Editing an antibody Fv against an Okeania DjlA domain protein

The target is a co-chaperone DjlA N-terminal domain-containing protein from an unclassified Okeania, and the sequence used may be just one domain of it.

Target sequence: MNLVSVNNIIQLAALASVVDGHASDQEKNLIVEMGSDLLNTPQEQVRKILDRCIETFENQGFANHSEAALHSGLDALRSLDPSQKHLAFYICEKVIYQDGIESGEIEFIQQLDQLDRTAFS

The site is mostly helical. One stretch presents H86, Y90, E93, K94 and Y97, a loop carries I101 and E102, and a further helical stretch presents I106, E107, Q110, Q111, Q114 and R117.

The starting binder is an antibody Fv: VH: QVQLVQSGAEVKKPGASVKVSCKASGYTFTLFYINWMRQAPGQGLEWMGWIDPGDGETTYADKFQGRVTFTLDTSISTAYMELSRLRSDDTAVYYCARSNKGVLRRIFHYWGQGTLVTVSS VL: DVVMTQSPLSLPVTLGQPASISCRSSQSLVYGADDNLLHWYLQKPGQSPQLLIYLASNRASGVPDRFSGSGSGTDFTLKISRVEAEDVGVYYCMQSFEGPFTFGQGTKLEIK

Modelled complex:
């Protein structure tokens, strides 16, 4: 998988982890482990990408600005093929269940998926 | 808070049809599946199928294919289940339940209160 | 269709004692690396079912820690460390691995 696709998938996972305010260490470690395994990318590289994305999103206050977060998510999805989108959403789903079954992050991710699918229709 | 409110109890004769409503509130209706289950008196739970309010796609369990129809009125966040050619063994409490669309979270956290449908001559 | 088999179907328990319910599936419920798509519900008398445990071992919000789930693949267990009066009802396992989604027969827990 090329580095651009890896960056975009990890960006989506980072977004899922911060949309409710703050990414926990448990969520970050999960993203690194799954990202490395599923994307065939060294854990250190996944962690660097992840840490940069989280810092950027926290500095921009995305937890309080859902429209900007949606635009960032849609931009990341735009260049992914269907199998890469599946991987991205699977990682996001694993991250979100760490916060509980019916968190607000679930609606955010499902809204992204629905908006992305309708943009291709 | 998420709430699913179903229509009231119904008494029907064999051969008739019944239509049960499920009004959703407290969330974005199009982002989650609506599932239908039933439970005959003194019996276990049986999944009848689901509808995706985002695109109107339906899935019916084979046992009910051809007799059950799921519909929506998205303007009032309401799902409907219609069961035709009723028999006495269709006497049951019918439930709607919300589930996430993601594969890990196809679980029924929020249920309607149930609608008793009695089929008798 | 995936067949879900619960044991026992009737479970009388002395108040304060542990309880254990078994659920077995006709095929593996493991998705991806290690996600077991098996869930537990409690239906208290006169109520709708409520989610207790999701993905084999995770307690739903508000569920007391005396409830625990375990197992993987085809064999799953729900345990209650000390049964209380409010735990009376019918317990169901459910698989969401493939459609149609199927429930176990139910285990009726009663205080004896």
């Amino acid at each position: 998988m090329n580095l651009v696709s890896v960056n975009n998938i990890i960006q989506l996972a980072a977004l899922a982890s911060v949309v409710d305010g703050h990414a926990s260490d448990q969520e970050k470690n999960l993203i690194v482990e799954m990202g490395s395994d599923l994307l065939n990318t060294p854990q250190e590289q996944v962690r660097k990408i992840l840490d940069r994305c989280i810092e950027t999103f926290e500095n921009q206050g995305f937890a309080n600005h859902s429209e900007a977060a949606l635009h960032s998510g849609l931009d990341a999805l735009r260049s992914l093929d269907p199998s890469q989108k599946h991987l991205a959403f699977y990682i996001c789903e694993k991250v979100i269940y760490q916060d509980g079954i019916e968190s607000g992050e679930i609606e955010f991710i499902q809204q992204l998926d629905q908006l992305d699918r309708t943009a291709f229709s | 808070q998420v709430q699913l409110v179903q229509s009231g109890a119904e008494v029907k004769k064999p051969g008739a049809s019944v239509k049960v409503s499920c009004k959703a509130s407290g969330y974005t209706f199009t982002l989650f599946y609506i599932n239908w289950m039933r439970q005959a008196p003194g019996q276990g739970l049986e999944w009848m199928g689901w509808i995706d309010p985002g695109d109107g796609e339906t899935t019916y369990a084979d046992k009910f294919q051809g007799r059950v129809t799921f519909t929506l009125d998205t303007s009032i966040s309401t799902a409907y289940m219609e069961l035709s050619r009723l028999r006495s063994d269709d006497t049951a409490v019918y439930y709607c339940a919300r589930s996430n669309k993601g594969v890990l979270r196809r679980i029924f956290h929020y249920w309607g209160q149930g609608t008793l449908v009695t089929v008798s001559s | 269709d995936v067949v879900m088999t619960q044991s026992p179907l009737s479970l009388p328990v002395t108040l304060g004692q542990p309880a254990s319910i078994s659920c077995r599936s006709s095929q593996s419920l493991v998705y991806g690396a290690d996600d077991n798509l098996l869930h537990w519900y409690l239906q208290k008398p006169g109520q709708s079912p409520q989610l207790l445990i999701y993905l084999a071992s995770n307690r739903a919000s508000g569920v007391p820690d005396r409830f625990s789930g375990s197992g993987s693949g085809t064999d799953f267990t729900l345990k209650i460390s000390r049964v209380e009066a409010e735990d009376v009802g019918v317990y169901y396992c459910m698989q969401s691995f493939e459609g149609p989604f199927t429930f176990g027969q139910g285990t009726k827990l009663e205080i004896k």

Binder residues carry H: for the heavy chain or L: for the light chain, numbered sequentially along each, and unprefixed residues belong to the target. All structures and binding changes here are computed predictions, not observations.

1. Q: Should I expect H:K101S to boost binding? A: No, expect a decline from the starting design. In CDR-H3, H:K101 makes a backbone hydrogen bond with Q110 and lies near the similarly charged R117. Serine removes that possible repulsion, yet the candidate has no reliable modelled placement, which suggests the long side chain contributes something useful.

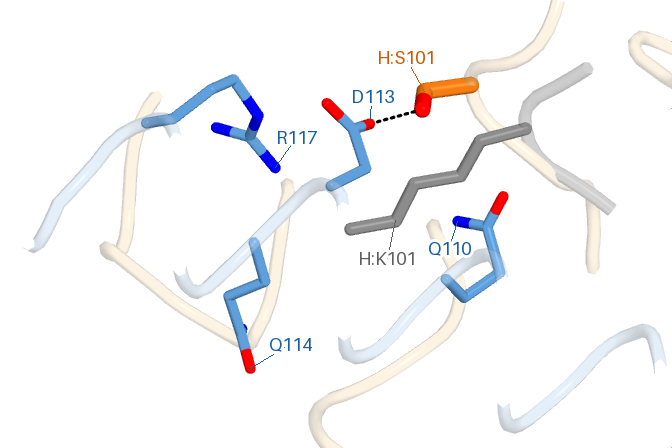
H:K101S beside Q110, Q114 and R117, with the old side chain gray, the new one orange and target residues blue. Each close-up shows one of several predicted models, with close polar atoms joined by dashes; some don't hold up in repeat predictions, and the text doesn't count them.

2. Q: How does L:Y31F rate as a change to binding? A: Harmful, the prediction says. This CDR-L1 tyrosine rests against Y90. Phenylalanine keeps the ring and drops only the hydroxyl, but the binding geometry becomes uncertain. The contacts do not explain why.

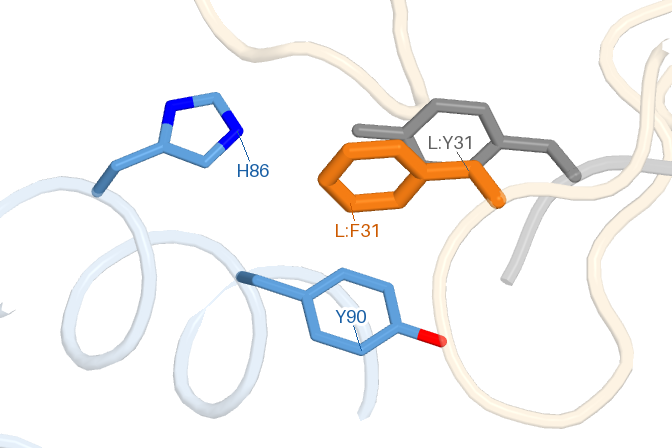
L:Y31F with target H86 and Y90.

3. Q: How does predicted affinity change with H:R98Y? A: It falls. At the base of CDR-H3, H:R98 forms a salt bridge with E102 in the target's loop. With tyrosine no dependable complex emerges, plausibly because a neutral ring cannot replace the charge pairing.

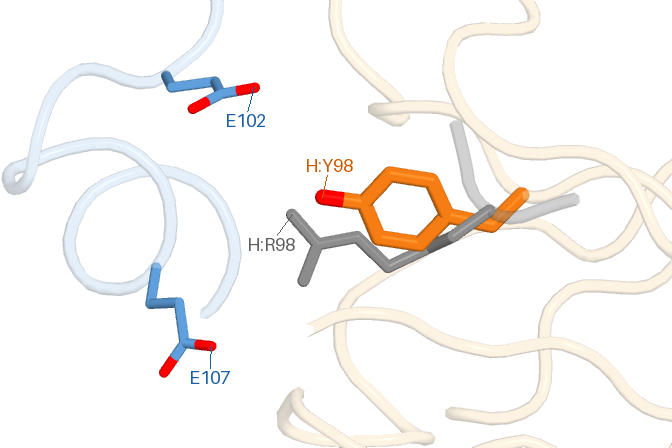
H:R98Y with target E102 and E107.

4. Q: Should I expect H:R98K/H:G102T/L:G32T to boost binding? A: No, expect little change. Lysine keeps the E102 salt bridge. Where the glycines hardly reach the target, H:T102 packs and hydrogen-bonds with E93, and L:T32 bonds to H86 and leans on Y90. H:H109 loses its packing on E102, perhaps offsetting those gains. The starting design stays.

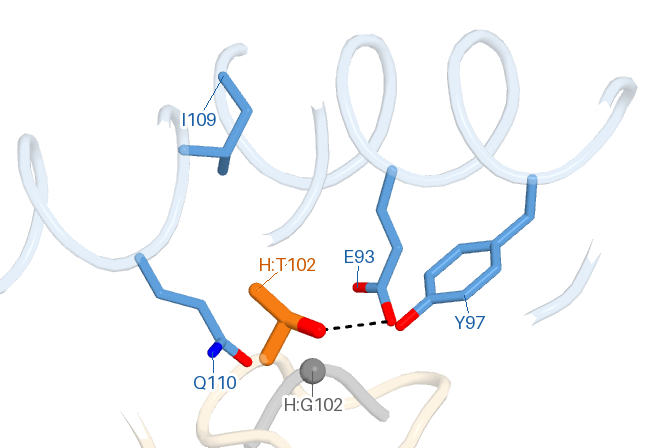
H:G102T with target E93, Y97, I109 and Q110.

5. Q: How does H:L31G rate as a change to binding? A: It is predicted to be harmful. This CDR-H1 leucine lies across E107, Q110, Q111 and Q114, with a backbone hydrogen bond to Q110. The glycine candidate cannot be placed with confidence, probably because it gives up that packing and loosens the loop.

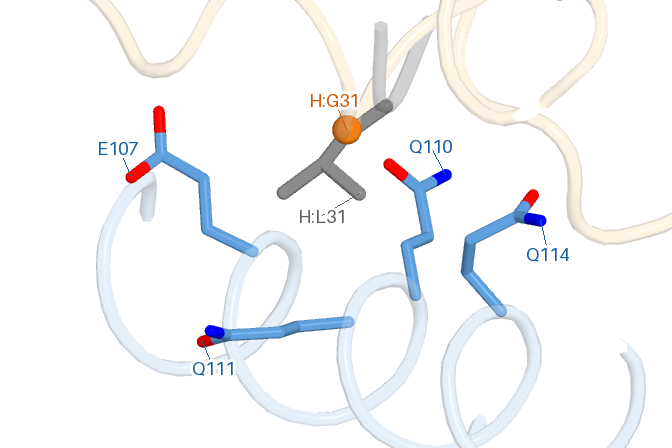
H:L31G with target E107, Q110, Q111 and Q114.

6. Q: What does H:R98N do to predicted affinity? A: It lowers it. Asparagine is shorter than the arginine that pairs with E102, carries no charge, and leaves the docking unresolved. Alongside the tyrosine and lysine results, this suggests that positive charge matters here.

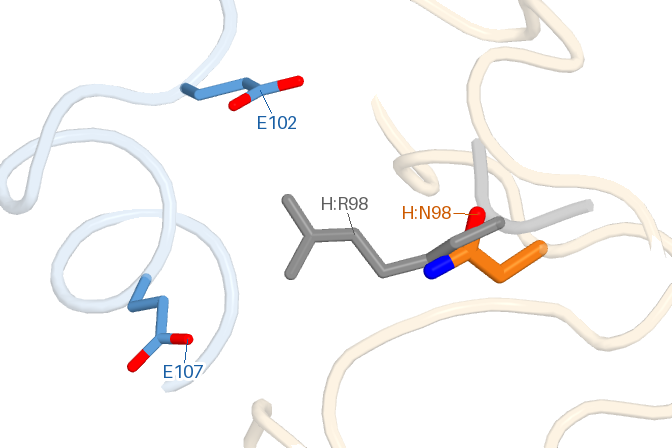
H:R98N with target E102 and E107.

7. Q: Should I expect H:V103S/H:R105K/L:A33S to boost binding? A: No, expect a decline. Beforehand, H:V103 makes a backbone hydrogen bond with E93, H:R105 packs against I96 and Y97 and bonds to their backbone, and L:A33 grazes Y90. Afterward there is no trustworthy arrangement to inspect, and no single edit can be blamed.

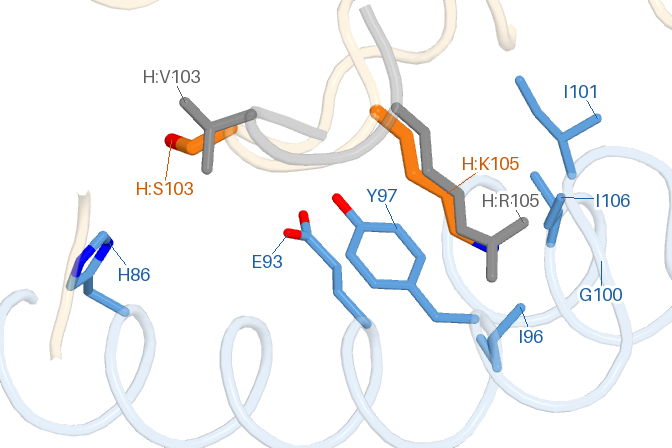
H:V103S/H:R105K with target H86, E93, I96, Y97 and I101.

8. Q: How does L:Y31I rate as a change to binding? A: Strongly beneficial, by prediction. Isoleucine only brushes Y90, where tyrosine packs against it. However, H:V103 now settles on H86 and Y90, and H:T28 gains a backbone hydrogen bond with E107, while H:R105 stops packing on Y97. The smaller side chain may let CDR-H3 seat more closely. This becomes the best design so far.

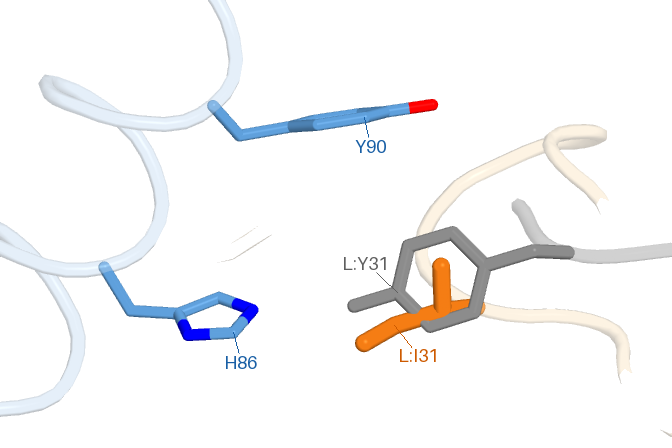
L:Y31I with target H86 and Y90.

9. Q: How does predicted affinity respond to H:V103L? A: It falls sharply. Valine sits against H86 and Y90 and keeps its backbone hydrogen bond with E93. Leucine is also hydrophobic but reaches farther, and no convincing fit is found. The space may be too tight for it.

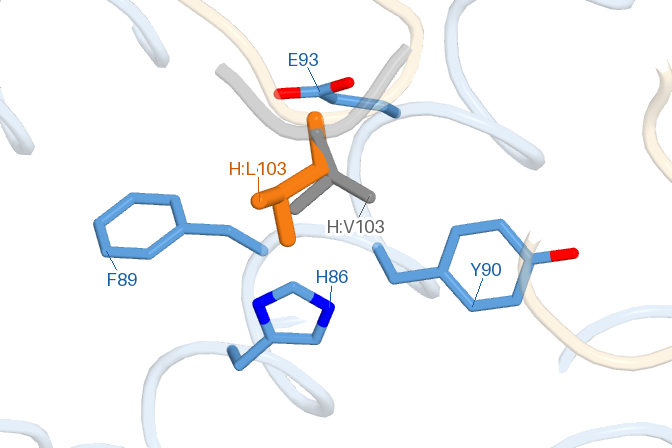
H:V103L with target H86, F89, Y90 and E93.

10. Q: Should I expect H:K101A/H:G102L/L:A33F to boost binding? A: No, a decline is predicted. H:L102 packs on F89, E93, I109 and Q110, L:F33 reaches E33, M34 and D37, and H:D52 and H:D55 form salt bridges with R117. But H:A101 gives up the lysine's hold on Q110, and H:T28 and H:L31 lose contacts with E107. The new contacts apparently do not repay those losses.

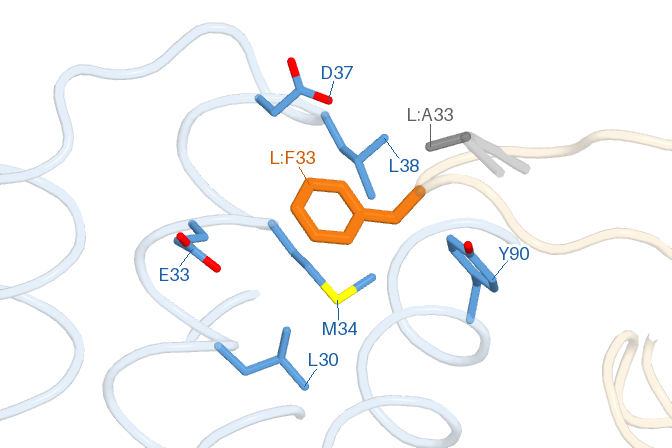
L:A33F with target E33, M34, D37 and Y90.

11. Q: How does L:G32L rate as a change to binding? A: It is expected to be beneficial. Glycine scarcely meets Y90, whereas leucine packs against both H86 and Y90. Covering those rings seems to outweigh the loss of backbone hydrogen bonds between L:A33 and Y90 and between L:Y54 and I101. The edit joins L:Y31I in the best design so far.

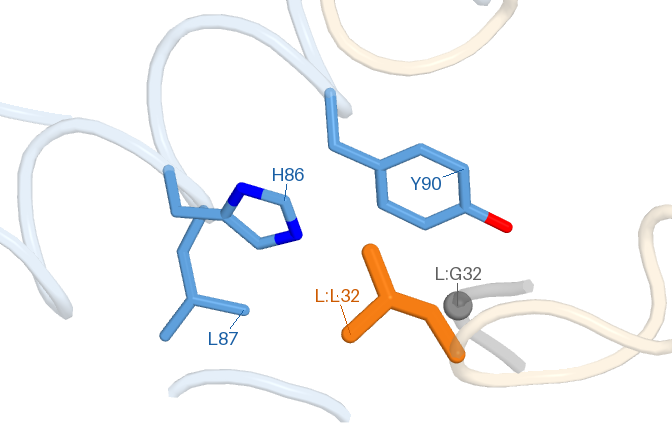
L:G32L with target H86, L87 and Y90.

12. Q: What happens to predicted affinity with the reversion L:I31Y? A: It falls. Tyrosine restores packing on Y90, and H:R105 regains Y97, but H:V103 comes away from H86 and Y90, and L:L32 from H86. The large ring appears to make its contact at its neighbors' expense.

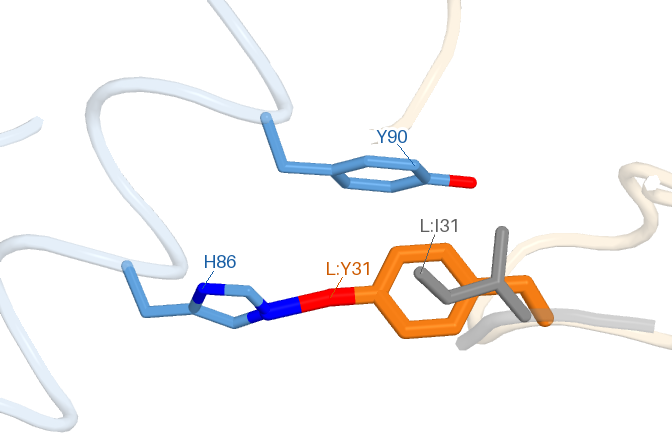
L:I31Y with target H86 and Y90.

13. Q: Should I expect H:L31N/H:K101G/H:L104Y to boost binding? A: No, expect a steep decline. H:L31 and H:K101 both engage Q110 and Q114, while H:L104 nestles among Y90, E93, K94 and Y97. With both helical patches disturbed, the binder finds no well-defined position, and this candidate alone cannot separate the edits.

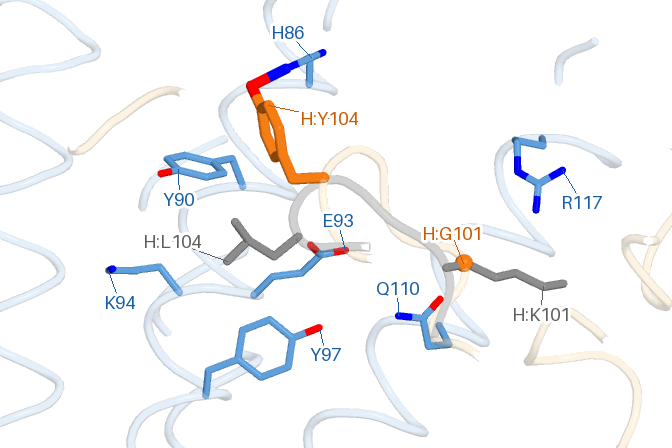
H:K101G/H:L104Y with target Y90, E93, K94, Y97, Q110 and R117.

14. Q: How does H:L104Y alone rate as a change to binding? A: Very harmful, according to the prediction. Tyrosine packs on H86 and Y90, abandoning leucine's contacts with E93, K94 and Y97. H:V103 also loses its Y90 packing and its backbone bond with E93. The ring is probably too bulky for leucine's niche and displaces the loop.

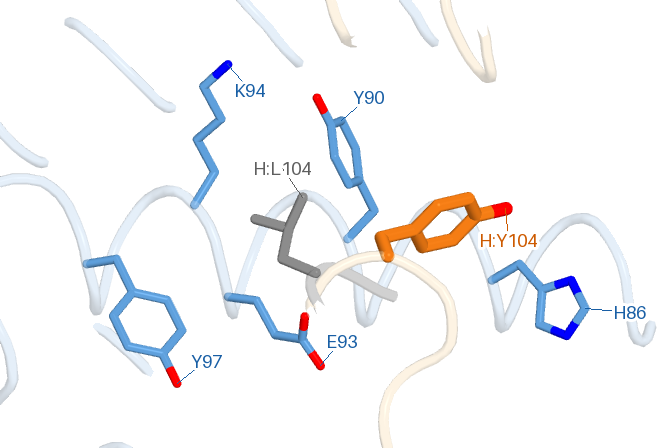
H:L104Y with target H86, Y90, E93, K94 and Y97.

15. Q: How does predicted affinity change with H:R105L/H:I107L/L:G99T? A: It rises. By now H:R105 has no lasting target contact, whereas leucine packs on E93 and I101 and makes a backbone hydrogen bond with E93. H:L107 eases off I101, and position L:99 in CDR-L3 has no consistent contact before or after. H:H109 and H:Y110 gain hydrogen bonds to E102 and L:I31 packs on Y90, while H:V103 leaves H86 and Y90. H:R105L is a plausible contributor but is not tested alone. All three edits carry forward.

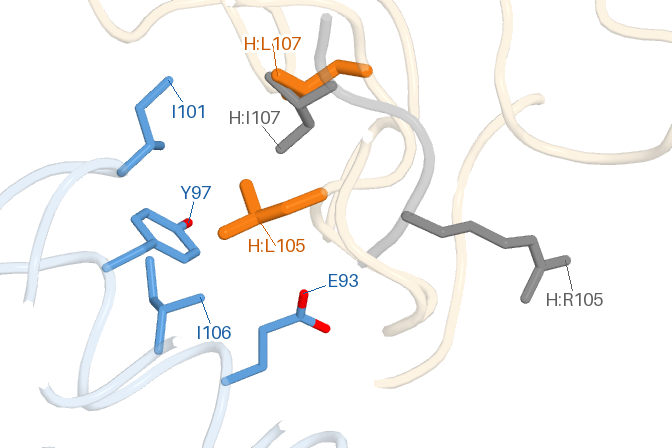
H:R105L/H:I107L with target E93, Y97, I101 and I106.

16. Q: Should I expect L:I31Y to boost binding in this setting? A: No, expect about the same. Both residues pack on Y90. Tyrosine adds a hydrogen bond to H86 and L:D35 gains one to Y97, while L:A33 loses its backbone bond with K94. The ring may cost less now because the H:V103 packing is already gone. Isoleucine stays.

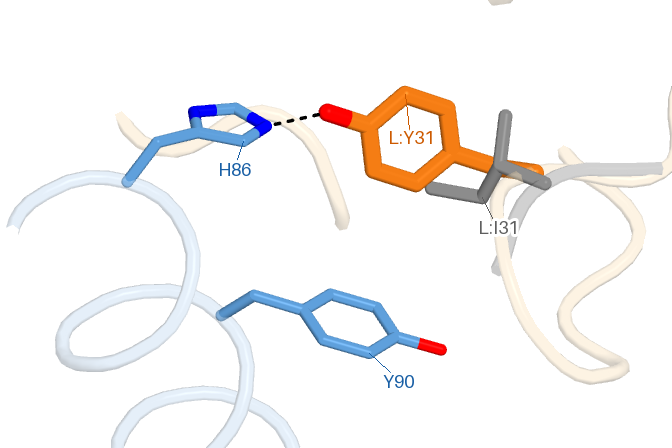
L:I31Y beside target H86 and Y90.

The best design overall is candidate 15, which carries H:R105L/H:I107L/L:Y31I/L:G32L/L:G99T. It is predicted to bind far better than the start, and its interface is modelled with confidence.

Final sequence: VH: QVQLVQSGAEVKKPGASVKVSCKASGYTFTLFYINWMRQAPGQGLEWMGWIDPGDGETTYADKFQGRVTFTLDTSISTAYMELSRLRSDDTAVYYCARSNKGVLLRLFHYWGQGTLVTVSS VL: DVVMTQSPLSLPVTLGQPASISCRSSQSLVILADDNLLHWYLQKPGQSPQLLIYLASNRASGVPDRFSGSGSGTDFTLKISRVEAEDVGVYYCMQSFETPFTFGQGTKLEIK

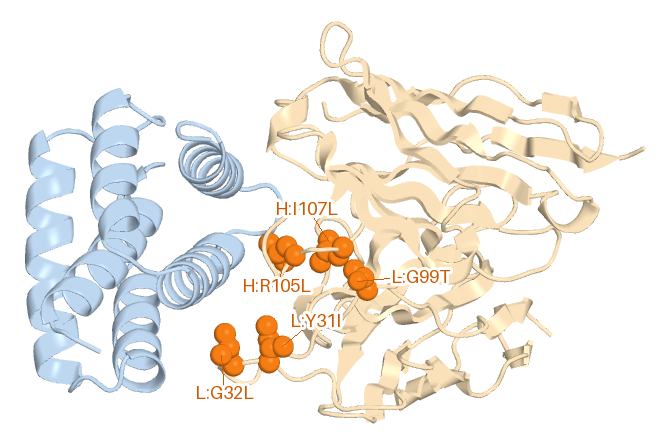
The whole final complex, with the target pale blue, the binder pale orange and side chains that differ from the start as orange spheres.

The predictions favor a binder built around aliphatic side chains of closely matched size in CDR-H3. Leucine at H:104 fits among Y90, E93, K94 and Y97, flanked by a compact valine at H:103 and, on less direct evidence, leucine at H:105. Each makes a backbone hydrogen bond with E93. Around Y90, the favored pair is leucine at L:32 and isoleucine at L:31, although tyrosine does about as well at L:31 in the final setting. On the other helical stretch, leucine at H:31 and lysine at H:101 cover Q110 and Q114.

Polar partners surround this core in the final model, though no edit tests them: L:D35 pairs with K94, H:D52 and H:D55 with R117, and H:H109 and H:Y110 with E102. The early candidates also favor positive charge at H:98, even though its salt bridge is not among the final contacts.

The predictions argue against enlarging H:103 or H:104, trimming H:31 or H:101, neutralizing H:98 and placing phenylalanine at L:31. They favor judging each new contact together with whatever it displaces nearby.